# Mutating a minibinder against a maleylpyruvate isomerase domain protein

The target is a mycothiol-dependent maleylpyruvate isomerase metal-binding domain-containing protein from an Anaerolineaceae bacterium. The binding site centres on a helix near its C-terminus and the loop that follows.

Target sequence: MATQREICAANSASCEELTHFVNSLNEKQLGTAMPAGWTVSGVLCHLVYWDFRAITLLKQWQSTGITPTPNDFDLVNEAMRPLLLAIEPQKAVTLVIDYAQQIDSLIESLPESFFNSVQETGKTVILNRGIHRHTHMSEIKAILGFKATEIAPDSHLEP

Starting 65-residue minibinder: QSLLEQSGIDFNKISKKDKEELVSFMAQGKKDEAIKKLRKLFPKAKKMSKYELEAVLYRGAFPID

Modelled complex:
Amino acid sequence: MATQREICAANSASCEELTHFVNSLNEKQLGTAMPAGWTVSGVLCHLVYWDFRAITLLKQWQSTGITPTPNDFDLVNEAMRPLLLAIEPQKAVTLVIDYAQQIDSLIESLPESFFNSVQETGKTVILNRGIHRHTHMSEIKAILGFKATEIAPDSHLEP
Amino acid sequence: QSLLEQSGIDFNKISKKDKEELVSFMAQGKKDEAIKKLRKLFPKAKKMSKYELEAVLYRGAFPID
Repeated sequence: MATQREICAANSASCEELTHFVNSLNEKQLGTAMPAGWTVSGVLCHLVYWDFRAITLLKQWQSTGITPTPNDFDLVNEAMRPLLLAIEPQKAVTLVIDYAQQIDSLIESLPESFFNSVQETGKTVILNRGIHRHTHMSEIKAILGFKATEIAPDSHLEP
Repeated sequence: QSLLEQSGIDFNKISKKDKEELVSFMAQGKKDEAIKKLRKLFPKAKKMSKYELEAVLYRGAFPID
């Protein structure tokens, strides 16, 4: 099981990668269509929502104890999509960086015993923010046609 | 509809042992090893870009959201 220090280091690295990535996107890229009726900026706002939800939940658990959460992610995402799409694309960039920094700072500040208690529930994603960030960064890069830094296994062949 | 759903790659069609190894690679941050294994398991994966395969792997290994 990864330590709080290891998780926080991974979160920090992914937050820096996210920040660099979203700051590189122009307005056309931010407006680009993603699957299921999303846009690139809409997906950034989806990251914002789940970061804010995680912040809210962790603070609540610190106060009242760890409790079960509903597994209605698809319904929440569907219901939130039109609201998240209404956020201005450049605002989405600002918000995604801000909330990623806030959740990372919160997790870093958690007492070790509380961090371990959350980790023991098996809810890895709430503490390891990089999973969700890399999922959506990889999807956006795929849609936008970013070229990987690694060469295909047979590098002497032309594309 | 996610890139995983559109890819035609179905994690339910591979052995439990192969799926567990892919999950282990992704949990350890070993993306290149996971990609190499996925390309051996699925012919369609050989023609997909690294970022498409990463998106598929994150969705398949951590099926939340």

The binder's fifth helix lies against the target from H134 to A148, while its tail reaches the target's V125, I131 and H132. Every mutation is made in the binder, on the best design so far, called the current lead. All structures and binding outcomes here are computed predictions, not measurements.

## 1. L3→F and Y51→K

Think of L3→F with Y51→K as a predicted downgrade to binding. In the starting design, L3 rests against the target's E139, and Y51 lies across its K141, A142, F146, K147 and A148. The variant has no reliable placement. Lysine lacks a ring and brings positive charge near two target lysines, a plausible cause, although the bulkier F3 may contribute.

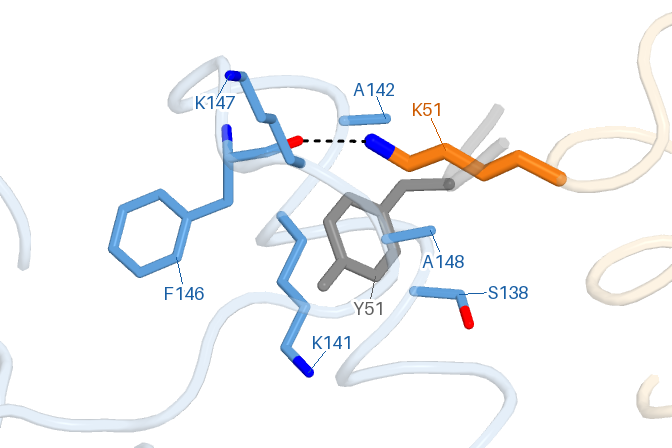
Y51→K beside target K141, A142, F146 and K147, with the old side chain gray, the new one orange and target residues blue. In every panel, a dashed line is a polar contact in that particular model; the description keeps to bonds found in a majority of the models.

## 2. Y51→L, E52→D and E54→F

The Y51→L, E52→D, E54→F variant shows poorer predicted binding, and its position on the target is uncertain. All three sites lie in the fifth helix. Leucine replaces the broad Y51 ring, aspartate shortens a side chain that touches the target's A142, and phenylalanine cannot make E54's hydrogen bond to target S138. Any of these could be responsible.

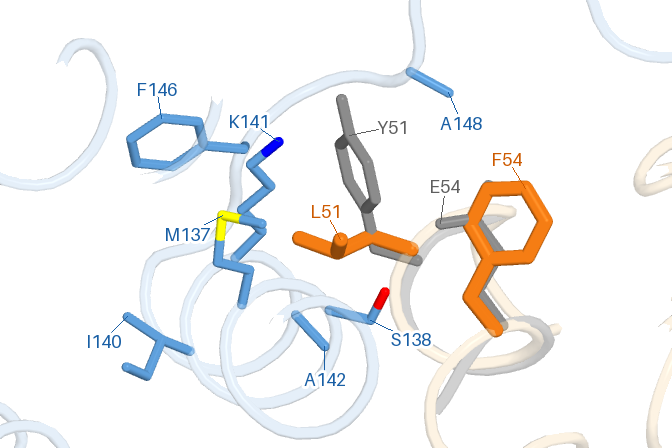
Y51→L and E54→F laid onto the earlier pose, near target S138, K141, A142 and F146.

## 3. L3→Y and R59→Q

Judged against the current lead, the L3→Y, R59→Q variant's modelled hold is looser. R59 packs against the target's T135 and forms a salt bridge with its E139, which L3 also touches. No dependable complex emerges. Neutral glutamine cannot keep the charge pairing, and tyrosine may crowd the same spot.

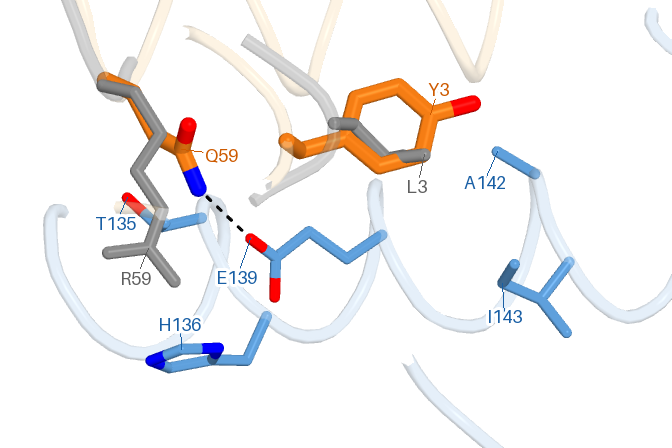
L3→Y and R59→Q near target T135, H136 and E139.

## 4. F62→L and D65→A

Carrying F62→L and D65→A, the binder roughly matches the current lead in predicted binding. F62 packs against the target's I131, which leucine only grazes. Alanine gives up D65's hydrogen bond to target H132 and just brushes V125. Neither original tail contact appears essential here, and the starting design remains the lead.

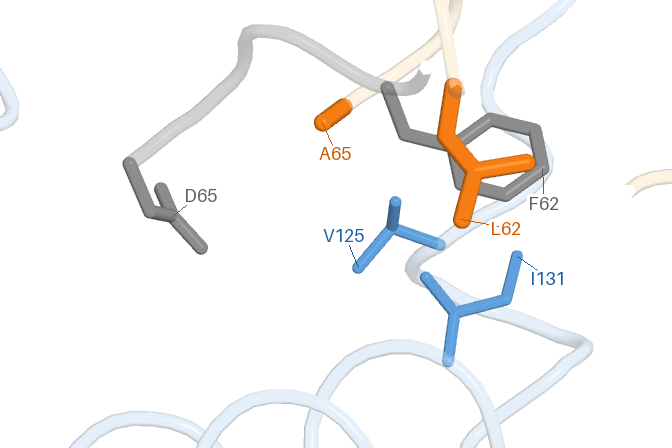
F62→L and D65→A near target V125 and I131, with the old binder laid onto the new pose.

## 5. R59→G and D65→N

R59→G with D65→N amounts to a downgrade in computed binding, with no well-defined pose. Glycine removes the salt bridge to the target's E139 and tends to destabilize helices. Asparagine is a milder change to the residue that bonds with target H132. Since variant 4 tolerates losing D65, R59→G is the likelier cause.

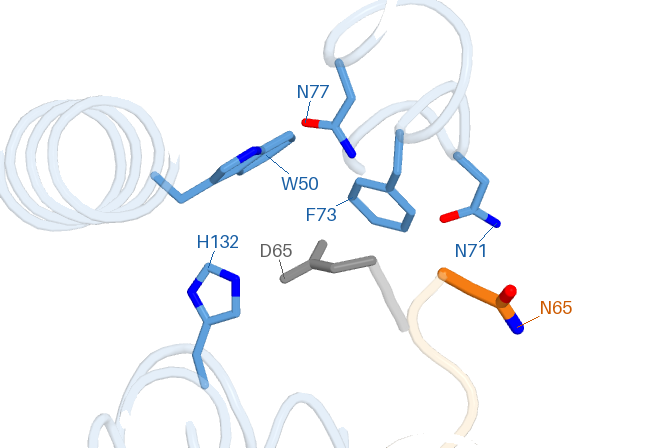
D65→N laid onto the earlier pose, near target W50, F73 and H132.

## 6. D32→E, E52→D and R59→D

The D32→E, E52→D, R59→D variant shows weaker predicted binding and cannot be placed with confidence. D32, in the third helix, has no consistent target contact, while E52 touches the target's A142. Aspartate at 59 puts negative charge where arginine pairs with target E139. Repulsion is a reasonable inference, though the mutations are not separated.

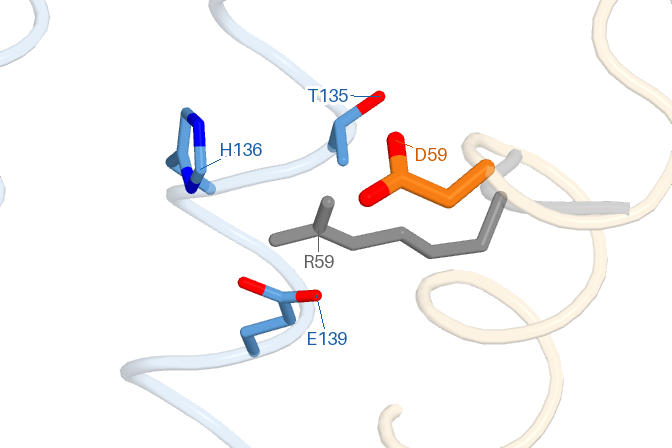
R59→D laid onto the earlier pose, beside target T135, H136 and E139.

## 7. Q1→W and Y58→S

Relative to the current lead, the Q1→W, Y58→S variant's expected grip is looser. Q1 only skims the target's P35 and A36, whereas Y58 covers its H134 and T135. The binding mode becomes uncertain. Serine is probably too small to replace the ring, but the large N-terminal tryptophan could also interfere.

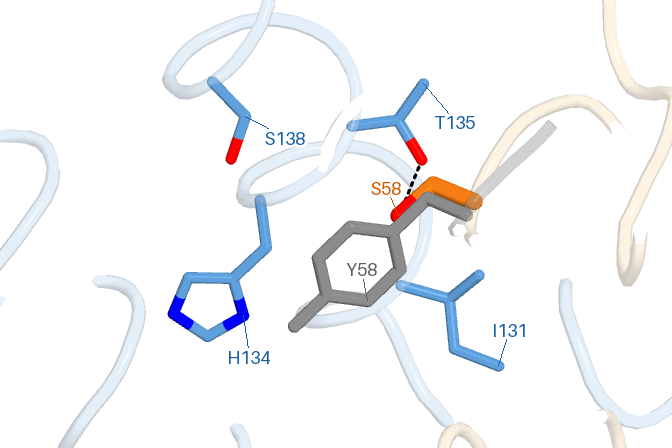
Y58→S facing target I131, H134, T135 and S138.

## 8. K31→H and D65→R

With K31→H and D65→R, the binder far outperforms the current lead in predicted binding, and both mutations are carried forward. R65 trades the hydrogen bond to target H132 for packing against W50 and F73, and its backbone hydrogen-bonds to the target's H46. Arginine's length and flat, charged tip suit aromatic surfaces.

In the third helix, H31 lightly touches target H134, where K31 has no steady contact. Binder Y58 adds packing on target I131, and binder I64 moves from V125 to T135. The contacts point to R65 as the main contributor, without isolating it.

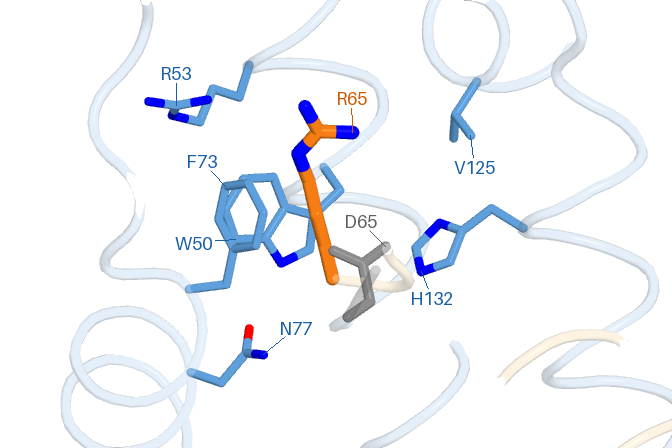
D65→R among target W50, F73 and H132.

## 9. Y51→N, P63→G and R65→P

Think of Y51→N, P63→G and R65→P as a large predicted downgrade. N51 keeps the target's K141 and A142 and hydrogen-bonds to the F146 backbone, but no longer packs on F146 or A148. G63 loses proline's faint contact with target V125. P65 retains target F73 but gives up W50 and H46. Binder I64 picks up V125 and I131, which apparently cannot offset the losses at both ends of the interface.

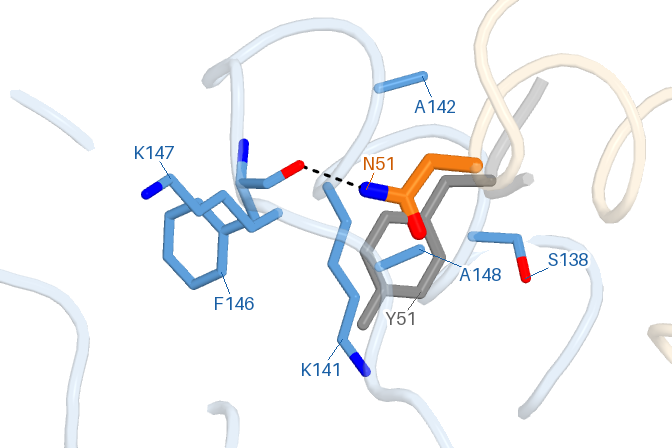
Y51→N beside target K141, A142, F146 and A148.

## 10. Y51→I, A55→K and Y58→T

The Y51→I, A55→K, Y58→T variant shows much poorer computed binding and no trustworthy pose. Both tyrosines, one on the target's K141 and F146 patch and one over I131, H134 and T135, give way to smaller, branched residues less suited to helices. Lysine may also be too long for the space where A55 meets target S138 and E139.

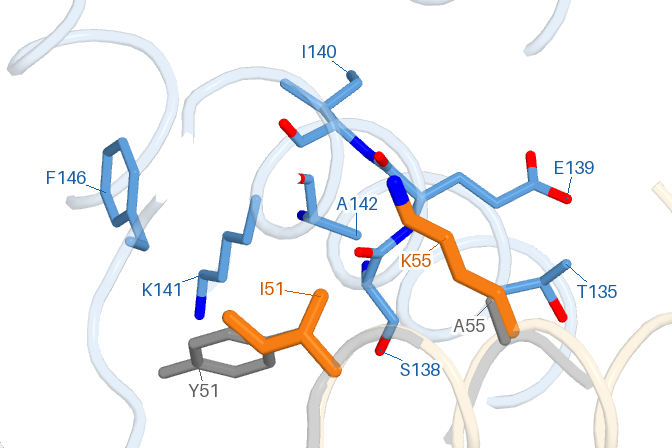
Y51→I and A55→K laid onto the earlier pose, near target S138, E139, K141 and F146.

## 11. F62→M and R65→N

Judged against the current lead, the F62→M, R65→N variant's predicted hold is far looser. Methionine preserves the packing on the target's I131, but N65 makes no lasting contact, abandoning target H46, W50 and F73. Binder Y58 also loses I131, and I64 loses T135. This reverses gains from variant 8 even with H31 present, supporting the inference that R65 anchors the tail.

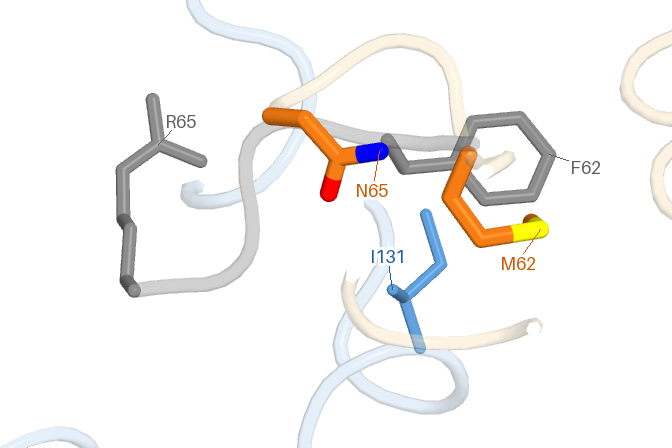
F62→M and R65→N with target I131, the old binder laid onto the new pose.

## 12. A55→R and F62→L

The binder carrying A55→R and F62→L falls far short of the current lead in modelled binding. A55 fits against the target's S138 and E139. Arginine instead forms a salt bridge with E139, L62 touches target V125 as well as I131, and the binder sits differently. Because F62→L is tolerated in variant 4, albeit on an earlier lead, the arginine's bulk is the stronger suspect.

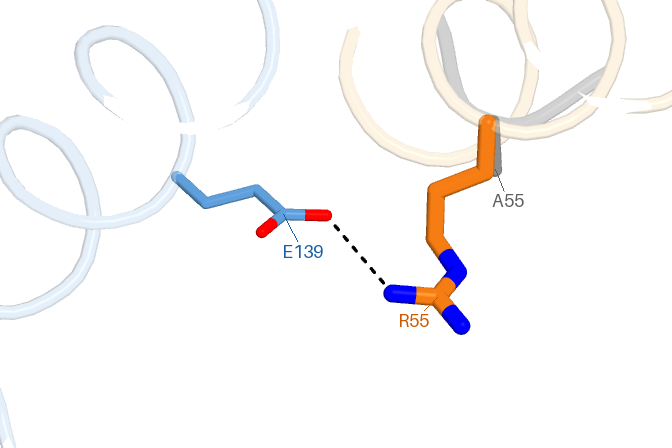
A55→R beside target E139, with the old binder laid onto the new pose.

## 13. A27→S and Y51→E

A27→S with Y51→E represents a major downgrade in predicted binding, leaving the docking unresolved. A27, in the second helix, has only marginal contact with the target's N128. Glutamate at 51 might complement target K141, but probably covers A142 and F146 less well than a ring. A contribution from serine is not excluded.

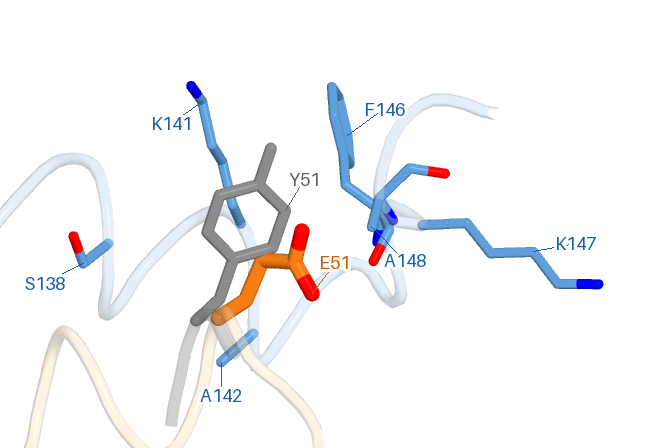
Y51→E near target K141, A142, F146 and K147.

## 14. S2→T and E54→I

The S2→T, E54→I variant shows better predicted binding and becomes the current lead. Position 2 stays clear of the target with either residue. I54 replaces the hydrogen bond to the target's S138 with packing against it. Binder H31, Y51 and R59 also gain packing on target H134, S138 and T135, respectively. A compact nonpolar residue may let the helix seat more closely, although I54 is not tested alone.

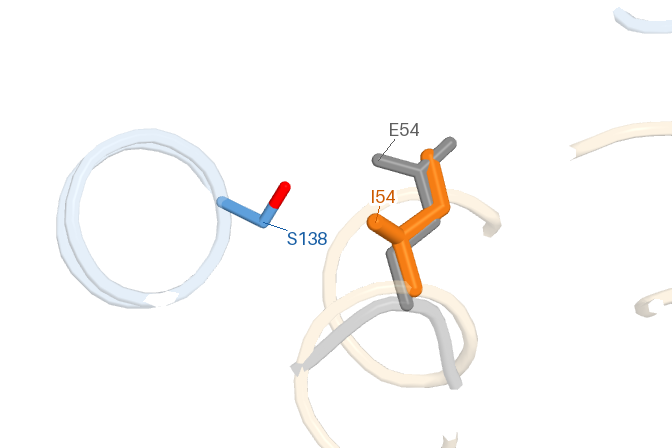
E54→I against target S138.

## 15. G29→E and Y51→H

Compared with the current lead, the G29→E, Y51→H variant's computed grip is much looser, and no convincing pose is found. G29 lies in the loop between the second and third helices, without steady target contact. Glutamate adds charge there and restricts the backbone, while histidine shrinks the ring that spans the target's S138, K141, A142, F146 and A148. Either could matter.

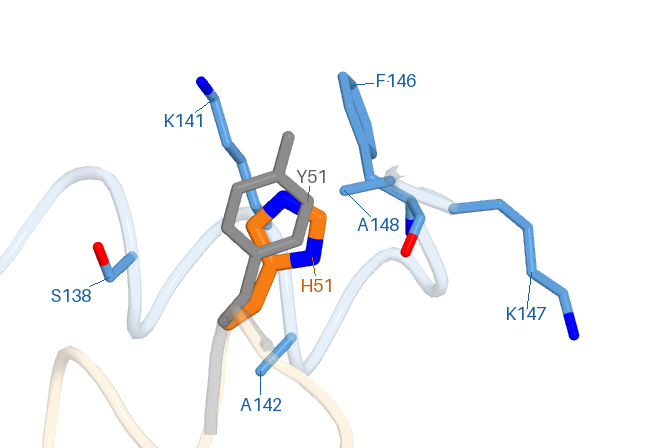
Y51→H laid onto the earlier pose, near target S138, K141, A142 and F146.

## 16. Q6→K and G29→E

With Q6→K and G29→E, the binder greatly underperforms the current lead in predicted binding and has no settled placement. Neither Q6, in the first helix, nor G29 consistently touches the target, so contacts do not explain the result. G29→E is shared with variant 15, suggesting that it is poorly tolerated in this background.

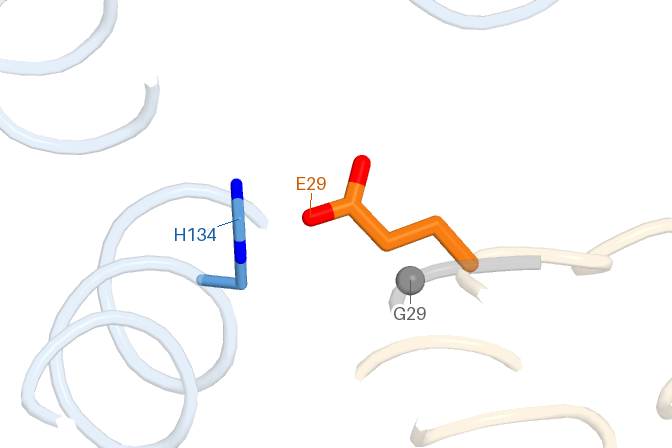
G29→E near target H134.

## 17. G29→E, Y51→H and E52→A

Think of G29→E, Y51→H and E52→A as a predicted upgrade, and all three are retained. E29 now packs against the target's H134 and hydrogen-bonds to it. H51 keeps target K141, A142 and F146 while releasing S138 and A148. A52, like the glutamate it replaces, only grazes A142.

The sole difference from variant 15 is E52→A, which therefore accounts for the rescue, though its own contacts do not explain why. Alanine may stabilize the helix, or offset the negative charge added by E29 near a site containing target E139.

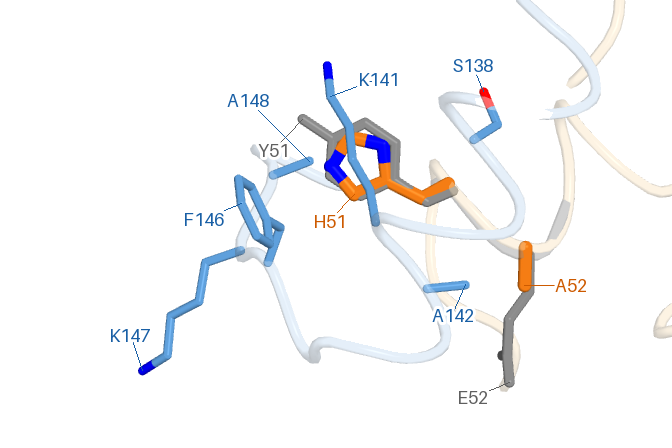
Y51→H and E52→A near target S138, K141, A142 and F146.

## The final design

Variant 17 is the best overall, with a confidently modelled interface and far better predicted binding than the start. It carries S2→T, G29→E, K31→H, Y51→H, E52→A, E54→I and D65→R.

Final sequence: QTLLEQSGIDFNKISKKDKEELVSFMAQEKHDEAIKKLRKLFPKAKKMSKHALIAVLYRGAFPIR

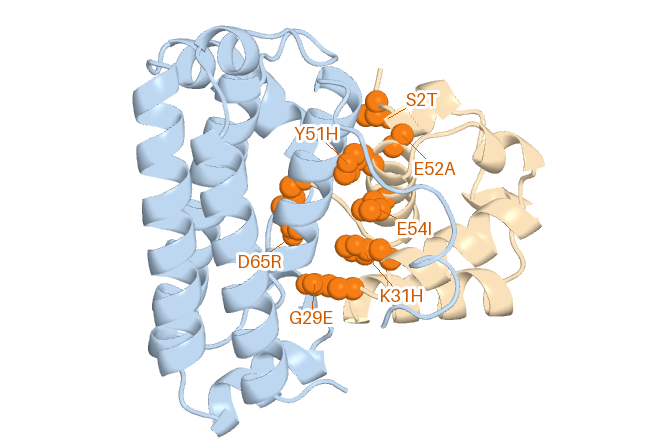
The final complex, with the target pale blue, the binder pale orange and side chains that differ from the start as orange spheres.

## What the predictions favor for this target

The predictions favor a close-fitting helix with an anchored tail, though most preferences are inferred from combined mutations. Along the helix, binder position 51 suits a ring against the target's K141, A142 and F146: tyrosine, or histidine alongside E29 and A52. Nonpolar I54 and small A55 fit against target S138, aromatic Y58 covers target I131, H134 and T135, and positive R59 pairs with target E139.

In the tail, a hydrophobic residue at 62 meets target I131, I64 packs on T135, and arginine at 65 reaches the target's H46, W50 and F73. Binder E29 and H31 engage target H134, while the A27 backbone bonds to target N128.

The computed results argue against nonaromatic residues at 51 or 58, long side chains at 55, loss of positive charge at 59, and short replacements for R65. They also caution against E29 while position 52 remains glutamate, since it appears in an improved design only together with H51 and A52.